# Side-chain swaps in a minibinder against an FMN reductase-like protein

The target is an NADPH-dependent FMN reductase-like domain-containing protein from Rhodobacterales.

Target sequence: MSKLLFFAGSSRKESVNSKLAQSAAELGQSFEPGRISVTLVDLADFDAPNVDGASATTSEVPEQVIKFRELLRAHDGFFIGSDEYTGAYSSILRNLIGWLVLTSGPDDTAFKSKPVAICGASSRGVGSVRGHPALQQLFVTLGANVISQHIRLGTGASAFQQDGKLTESVKRQLLDNAIPKLLSAVG

Starting minibinder sequence: PSSPDSLEDALEYFEKRSEEFRRFLKKEGHNSEVSRAYLRFILFGDREAGRELRRRFEEWRRSQ

In silico complex, binder last:
């Protein structure tokens, strides 16, 4: 059974990227029941002290980092919901990856040689291009097999229905690209 | 004028040249000294790594 981990690149629970990760997890769980195990996490649960460049040692690894590292290592592939405009990576995600690189080295992160789907949706057209490429470059540099998808919203269209769920258009776009590609890559 | 060594100025330098920089990183590979410097710079704000990265990148650009 292939294990997939889903999370947003940002800690904001009601953001587009959080809802995108949630919807993708629901779609992945339904796609091939019994073959795929899906876990959805909130990066806020792993918020750890900042790993700035002044902290040169690994003698005191935060418990949150240990838990996050173990969670990553237990999974075969990943889905990251990213806000194309502002959420290339959050300060929490950058900090956690910094800890992983510091404590395990850049070649022994949980992402090397594993599929990582990076999927962003934007209600704004122009500014989103820089955010997505930056996150993609980080994971390519970590050695991941990156799968990228841009979710297209209509001009002025909301990504959300009245009930707060992502629209059927967004769900269809995920099912046409990132979800099947990720599931194929793990399995 | 902005300090040439400020973290913000260093980040902006690479961002303005992002397509060319991505080609450079791809050429160097994910387990190179350049890729390690990139990770130290981006993840830790390591200013020395950022300066070394810029030096190597500019050298590569001149050889194109």
């Amino acid at each position: 059974m292939s294990k997939l981990l889903f999370f947003a690149g940002s800690s904001r629970k009601e953001s587009v990227n959080s809802k995108l990760a949630q919807s993708a997890a629901e779609l992945g769980q339904s796609f091939e029941p019994g073959r795929i195990s899906v876990t959805l996490v909130d990066l806020a649960d792993f918020d750890a002290p900042n790993v700035d460049g002044a902290s040169a040692t690994t003698s005191e690894v935060p418990e949150q980092v240990i838990k996050f590292r173990e969670l990553l290592r237990a999974h075969d592939g990943f889905f990251i919901g990213s806000d194309e405009y502002t959420g290339a990576y959050s300060s929490i995600l950058r900090n956690l990856i910094g800890w992983l690189v510091l404590t395990s080295g850049p070649d022994d992160t949980a992402f090397k040689s594993k599929p990582v789907a990076i999927c962003g949706a934007s209600s704004r057209g122009v500014g989103s291009v820089r955010g997505h490429p930056a996150l993609q470059q980080l994971f390519v540099t970590l050695g991941a097999n990156v799968i990228s998808q841009h979710i297209r919203l209509g001009t002025g269209a909301s990504a959300f229905q009245q009930d707060g769920k992502l629209t059927e258009s967004v769900k269809r776009q995920l099912l046409d690209n990132a979800i099947p590609k990720l599931l194929s890559a793990v399995g | 004028p902005s300090s040439p060594d400020s973290l913000e100025d260093a980040l902006e330098y690479f961002e303005k040249r992002s397509e060319e920089f991505r080609r450079f990183l791809k050429k160097e590979g994910h387990n190179s000294e350049v890729s390690r410097a990139y990770l130290r710079f981006i993840l830790f704000g390591d200013r020395e790594a950022g300066r070394e990265l810029r030096r190597r990148f500019e050298e590569w650009r001149r050889s194109q």

All structures and binding effects described here are computed predictions, not experimental measurements.

## 1. F to L at position 21

The binder's F21, in helix 1, has no steady contact with the target. The F to L change seems to help predicted binding relative to the starting design. L21 only grazes target Q137, while binder H30 gains a hydrogen bond to the backbone of target G143, so the benefit may be indirect. This variant becomes the reference, the best design so far, on which the next step builds.

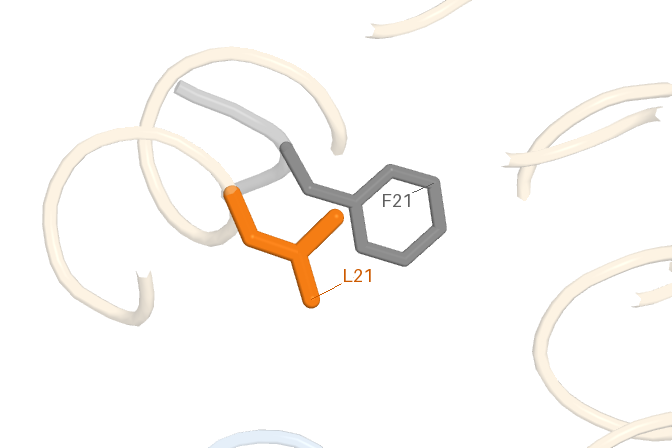
F to L at position 21, with the old side chain gray and the new one orange; target residues, blue in other close-ups, are too distant to appear. Only one of the repeated predictions is pictured each time, with dashes for its possible hydrogen bonds; the text counts only contacts that most of the models share.

## 2. E to R at position 15, N to H at position 31

In the reference, E15 has no steady partner, and the loop residue N31 hydrogen-bonds to target D107. By the model's reckoning, this variant is a much weaker binder than the reference. No reliable pose emerges, and both swaps are dropped. Repulsion between the new arginine and nearby target R130 is one possible cause, a disturbed loop another.

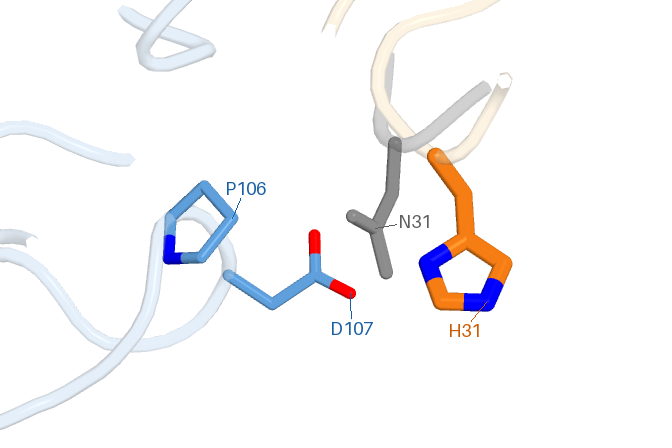
N to H at position 31, overlaid on the reference pose beside target P106 and D107.

## 3. L to A at position 39, F to R at position 44

On binder helix 2, L39 rests against target T141 and L142, and F44 against target V51, G53 and G98. Carrying both swaps, the binder is severely impaired in predicted binding. It cannot be placed confidently, and the reference stands. Alanine may leave a gap, and arginine would bring charge to a largely nonpolar patch.

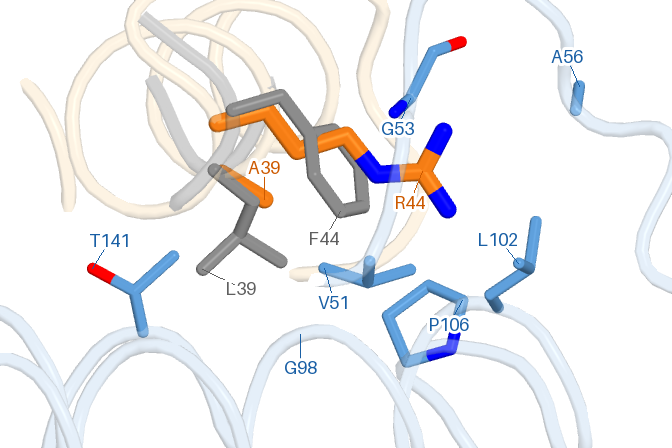
L to A at position 39 and F to R at position 44, overlaid on the reference pose near target V51, G53, G98 and T141.

## 4. L to Q at position 39, L to M at position 43

Binder L39 touches target T141 and L142, while L43 lies among target I97, G98, V101 and L138. The double change seems to help modelled binding.

Q39 meets target V101 and hydrogen-bonds to T141, whose hydroxyl plausibly suits an amide partner. M43 touches target G98 and L138, and its backbone bonds to target R94. Binder S18 and R22 gain contacts around target Q137, although binder H30 and N31 lose hydrogen bonds. Neither swap can be credited alone, and both enter the reference.

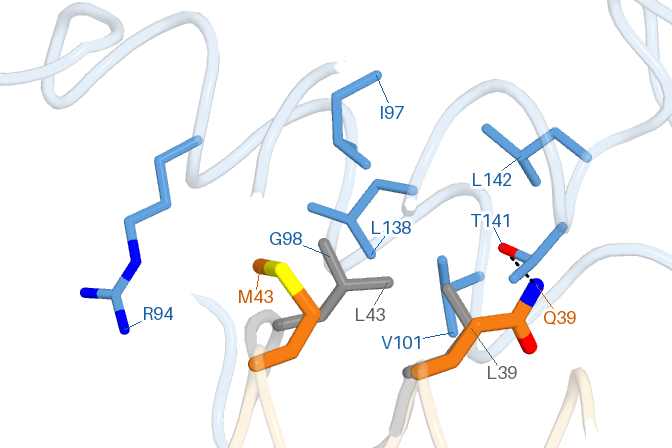
L to Q at position 39 and L to M at position 43, with target R94, G98, V101, L138 and T141.

## 5. L to S at position 25, Y to Q at position 38

Binder L25 and Y38 both cover target Q137 and T141, and Y38 also reaches target L138. By the model's reckoning, the variant binds far more weakly than the reference. It has no dependable pose and is discarded. Smaller polar side chains probably remove packing that both binder helices supply to this patch.

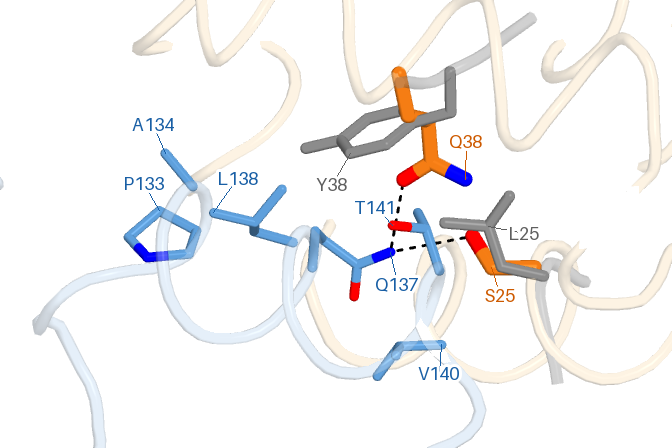
L to S at position 25 and Y to Q at position 38, with target Q137, L138 and T141.

## 6. Q to Y at position 39

Binder Q39 sits against target V101 and hydrogen-bonds to target T141. Carrying tyrosine here, the binder is predicted to be greatly impaired relative to the reference. No convincing complex forms, so Q39 stays. Since leucine and glutamine both fit, a rigid aromatic ring is probably too bulky for this space.

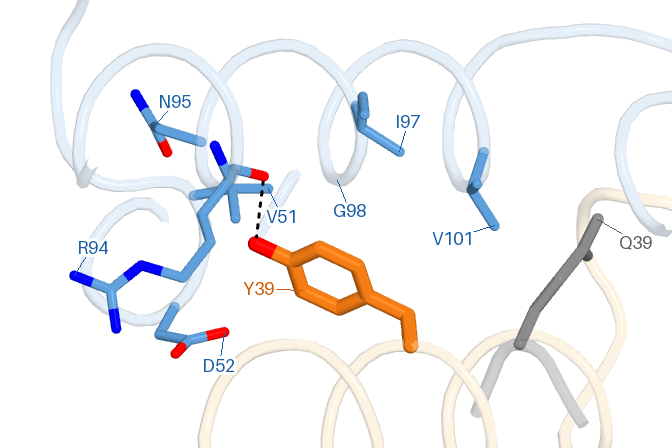
Q to Y at position 39, with target V51, R94, I97, G98 and V101.

## 7. L to M at position 25, K to R at position 26

Binder L25 contacts target Q137 and T141, while K26 just brushes target V140. The paired change seems to hurt predicted binding badly. The pose becomes uncertain, and neither swap is kept. Both are chemically conservative, and the contacts do not explain so large a loss.

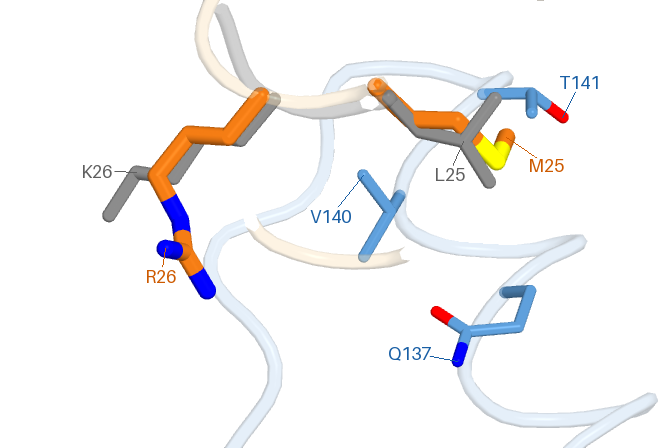
L to M at position 25 and K to R at position 26, overlaid on the reference pose near target Q137, V140 and T141.

## 8. Y to F at position 38, M to F at position 43

Binder Y38 lies over target Q137, L138 and T141. M43 touches target G98 and L138 and bonds through its backbone to target R94. By the model's reckoning, this variant is a far weaker binder than the reference. It lacks a trustworthy pose and is set aside. Position 38 loses only a hydroxyl, so the likelier problem is a ring at 43 crowding the target helix around G98.

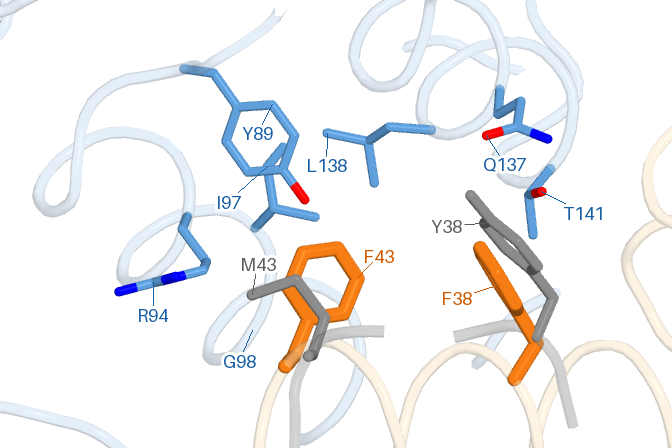
Y to F at position 38 and M to F at position 43, with target R94, G98, Q137, L138 and T141.

## 9. F to W at position 44

Binder F44 now nestles against target V51, G53 and L102. Carrying tryptophan instead, the binder is sharply impaired in computed binding. Its placement is unresolved, and F44 remains. This single swap preserves aromatic character, which suggests that the site cannot accommodate the larger indole ring.

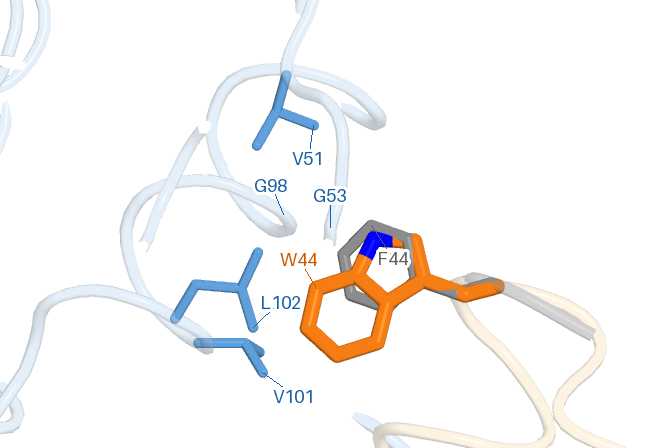
F to W at position 44, overlaid on the reference pose near target V51, G53, G98 and L102.

## 10. H to F at position 30, I to M at position 42

The binder's loop residue H30 contacts target K112, L142 and G143, while I42 skims target R94 and A134. The combined change seems to hurt greatly in the prediction. No reliable pose results, and the reference is unchanged. Phenylalanine may suit the loop's partly polar surroundings poorly, but the methionine could also be responsible.

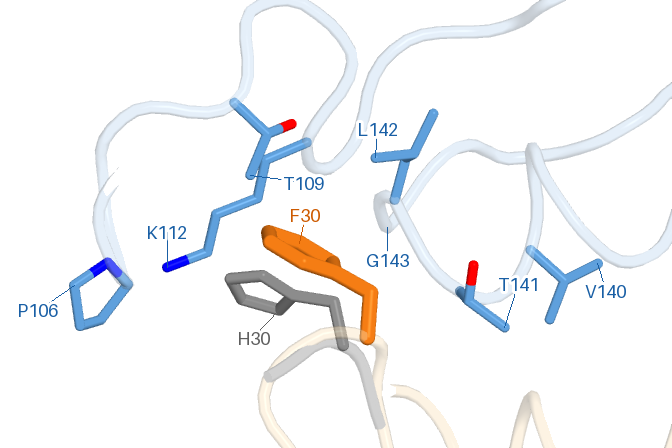
H to F at position 30, overlaid on the reference pose near target K112, L142 and G143.

## 11. L to E at position 25, M to Y at position 43

Binder L25 leans on target Q137 and T141, and M43 on target G98 and L138. By the model's reckoning, the variant is much weaker than the reference. It finds no clear binding position and is dropped. Partly burying a carboxylate at 25 could be costly, and a ring at 43 may crowd the target, as suspected in step 8.

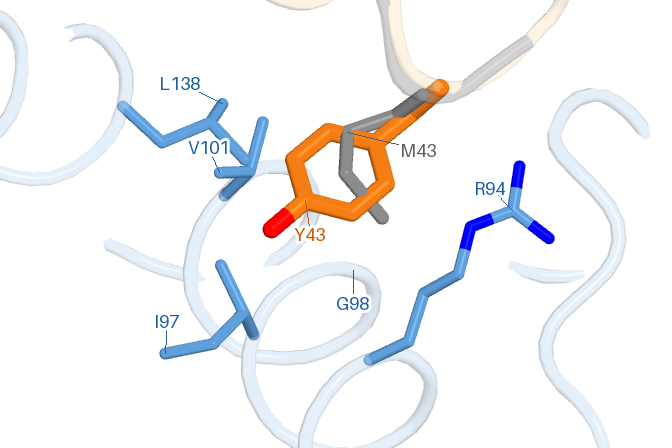
M to Y at position 43, overlaid on the reference pose near target I97, G98, V101 and L138.

## 12. I to W at position 42, F to Y at position 44

Binder I42 lightly touches target R94 and A134, while F44 contacts target V51, G53 and L102. Carrying these swaps, the binder is expected to be heavily impaired relative to the reference. No pose is well supported, and neither swap survives. Tryptophan may be oversized at 42, or the added hydroxyl at 44 may sit badly among nonpolar neighbors.

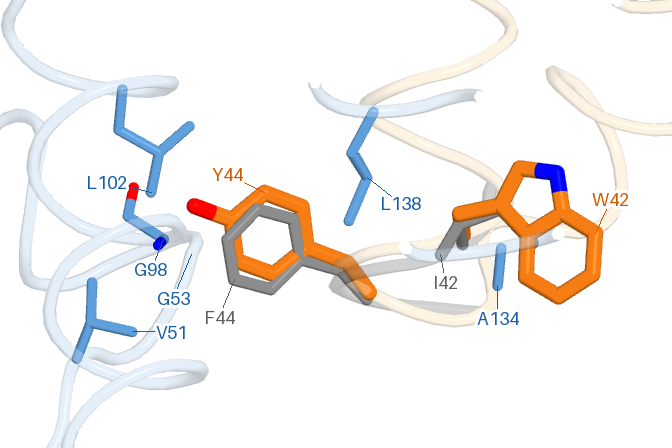
I to W at position 42 and F to Y at position 44, overlaid on the reference pose near target V51, G53, L102 and A134.

## 13. R to L at position 22, Y to F at position 38

Binder R22 hydrogen-bonds to target Q136 and also touches Q137 and V140. Binder Y38 covers target Q137, L138 and T141. This change seems to help predicted binding.

L22 rests on target Q136 and Q137 without the hydrogen bond, and F38 keeps the tyrosine's partners. Binder K26, H30 and F44 gain packing against target V140, T141 and G98, respectively, while binder N31 leaves target P106. A less polar face may seat more snugly, and both swaps join the reference. F38 is tolerated here, which points further to position 43 as the trouble in step 8.

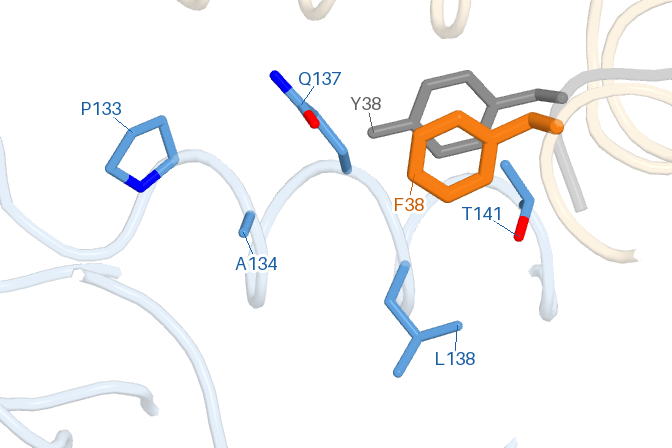
Y to F at position 38, with target Q137, L138 and T141.

## 14. E to R at position 19, F to I at position 38

Binder E19 lies against target R130, and F38 against target Q137, L138 and T141. By the model's reckoning, this variant binds much more weakly than the reference.

R19 has no steady contact, perhaps because target R130 repels it, and the shorter I38 misses target L138. Hydrogen bonds from binder S18 to target Q137 and from binder Q39 to the backbone of target T141 also disappear. Both swaps are discarded.

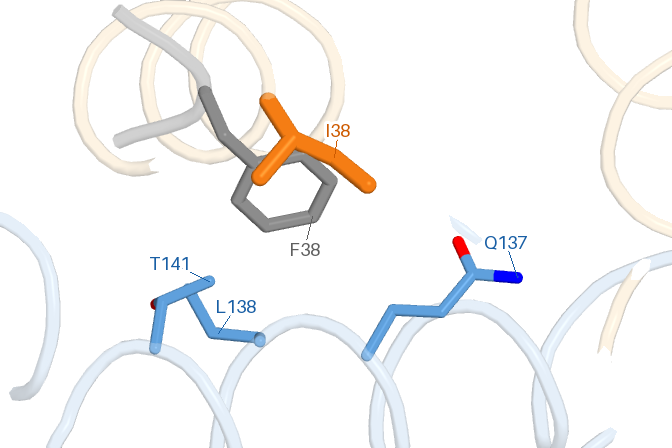
F to I at position 38, with target Q137, L138 and T141.

## 15. I to Y at position 42, M to L at position 43

Binder I42 scarcely reaches target Y89 and R94. M43 contacts target R94, I97, G98 and L138. Carrying both swaps, the binder is improved over the reference in predicted binding.

Y42 packs against target Y89 and A134, plausibly filling space that isoleucine leaves open. The restored L43 gives up target R94, including the backbone hydrogen bond, but adds target V101. Binder N31 regains its bond to target D107. Both swaps are carried forward, their separate contributions unknown.

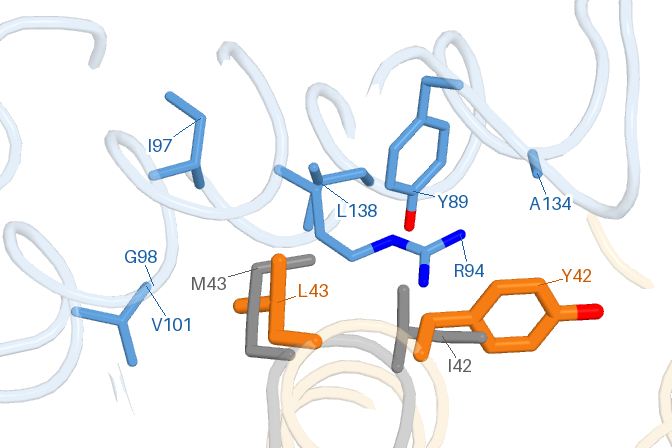
I to Y at position 42 and M to L at position 43, with target Y89, I97, V101, A134 and L138.

## 16. E to D at position 15, H to P at position 30

Binder E15 now forms a salt bridge with target R130, and H30 touches target T141 and G143. The change seems to do little to modelled binding. D15 preserves the salt bridge, P30 keeps the contact with target G143, and the backbone of binder L43 bonds to target R94. Retaining the charge and some loop contact may explain the near tie. The reference stays as it is.

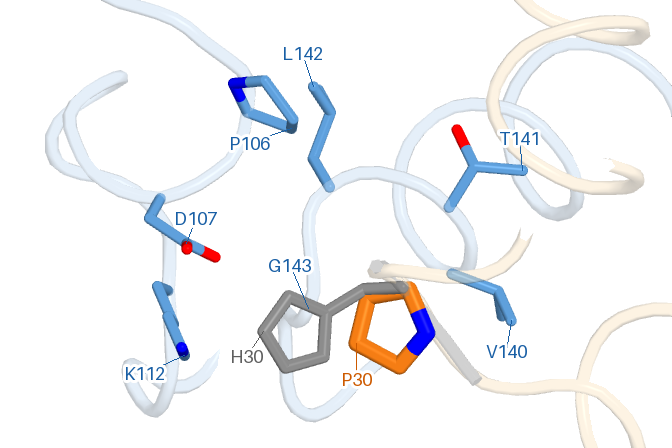
H to P at position 30, with target K112, T141, L142 and G143.

## 17. L to N at position 22, L to A at position 25

Binder L22 spans target Q136, Q137 and V140, and L25 meets target Q137 and T141. By the model's reckoning, the variant is a far weaker binder than the reference. N22 retains only target Q137, and A25 merely grazes target V140 and T141. Lost nonpolar coverage probably outweighs a new contact between binder E15 and target P133. Neither swap is kept.

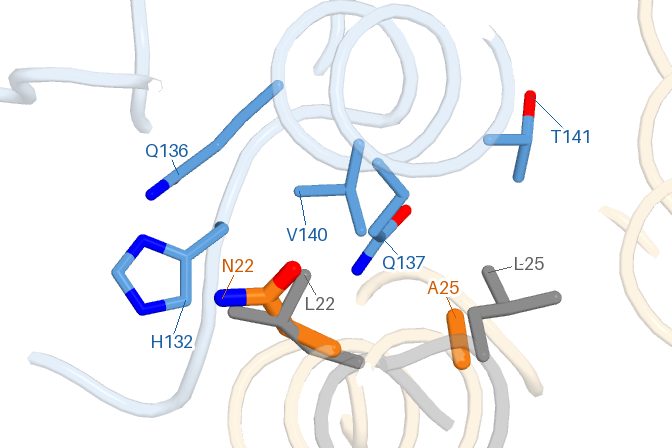
L to N at position 22 and L to A at position 25, with target Q136, Q137, V140 and T141.

## What the target wants from a binder

The best design comes from step 15 and is predicted to bind far better than the start, with a confidently modelled interface. It differs from the start by L21, L22, F38, Q39 and Y42.

Final sequence: PSSPDSLEDALEYFEKRSEELLRFLKKEGHNSEVSRAFQRFYLFGDREAGRELRRRFEEWRRSQ

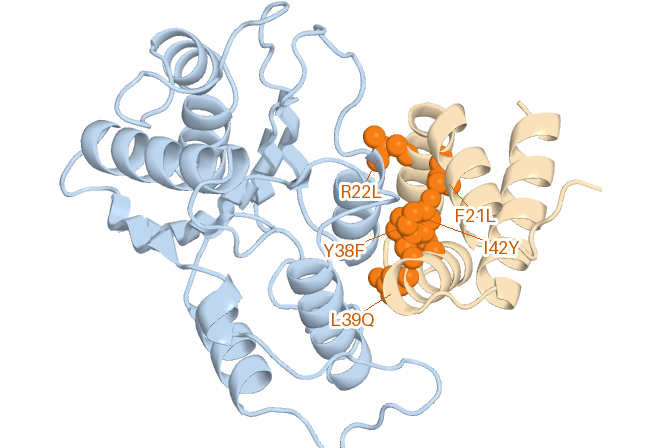
The whole final complex, with the target pale blue, the binder pale orange and the side chains that differ from the start as orange spheres.

The predictions favor close, mostly nonpolar coverage of the target helix from Q136 to T141. The binder supplies it with leucines at 21, 22 and 25 and phenylalanine at 38, while glutamine at 39 hydrogen-bonds to target T141. Further along binder helix 2, they favor tyrosine at 42 against target Y89 and A134, leucine or methionine at 43 over target G98 and L138, and phenylalanine at 44 beside target V51 and L102. At the rim, either acidic residue at binder position 15 pairs with target R130, and asparagine at 31 can bond to target D107.

The clearest things to avoid are tyrosine at 39 and tryptophan at 44, each tested alone. Less certainly, because the swaps come in pairs, the predictions disfavor aromatic rings at 43, replacing the leucine at 25, removing the ring at 38, short side chains at 22 or 39, and arginine at 44 or facing target R130.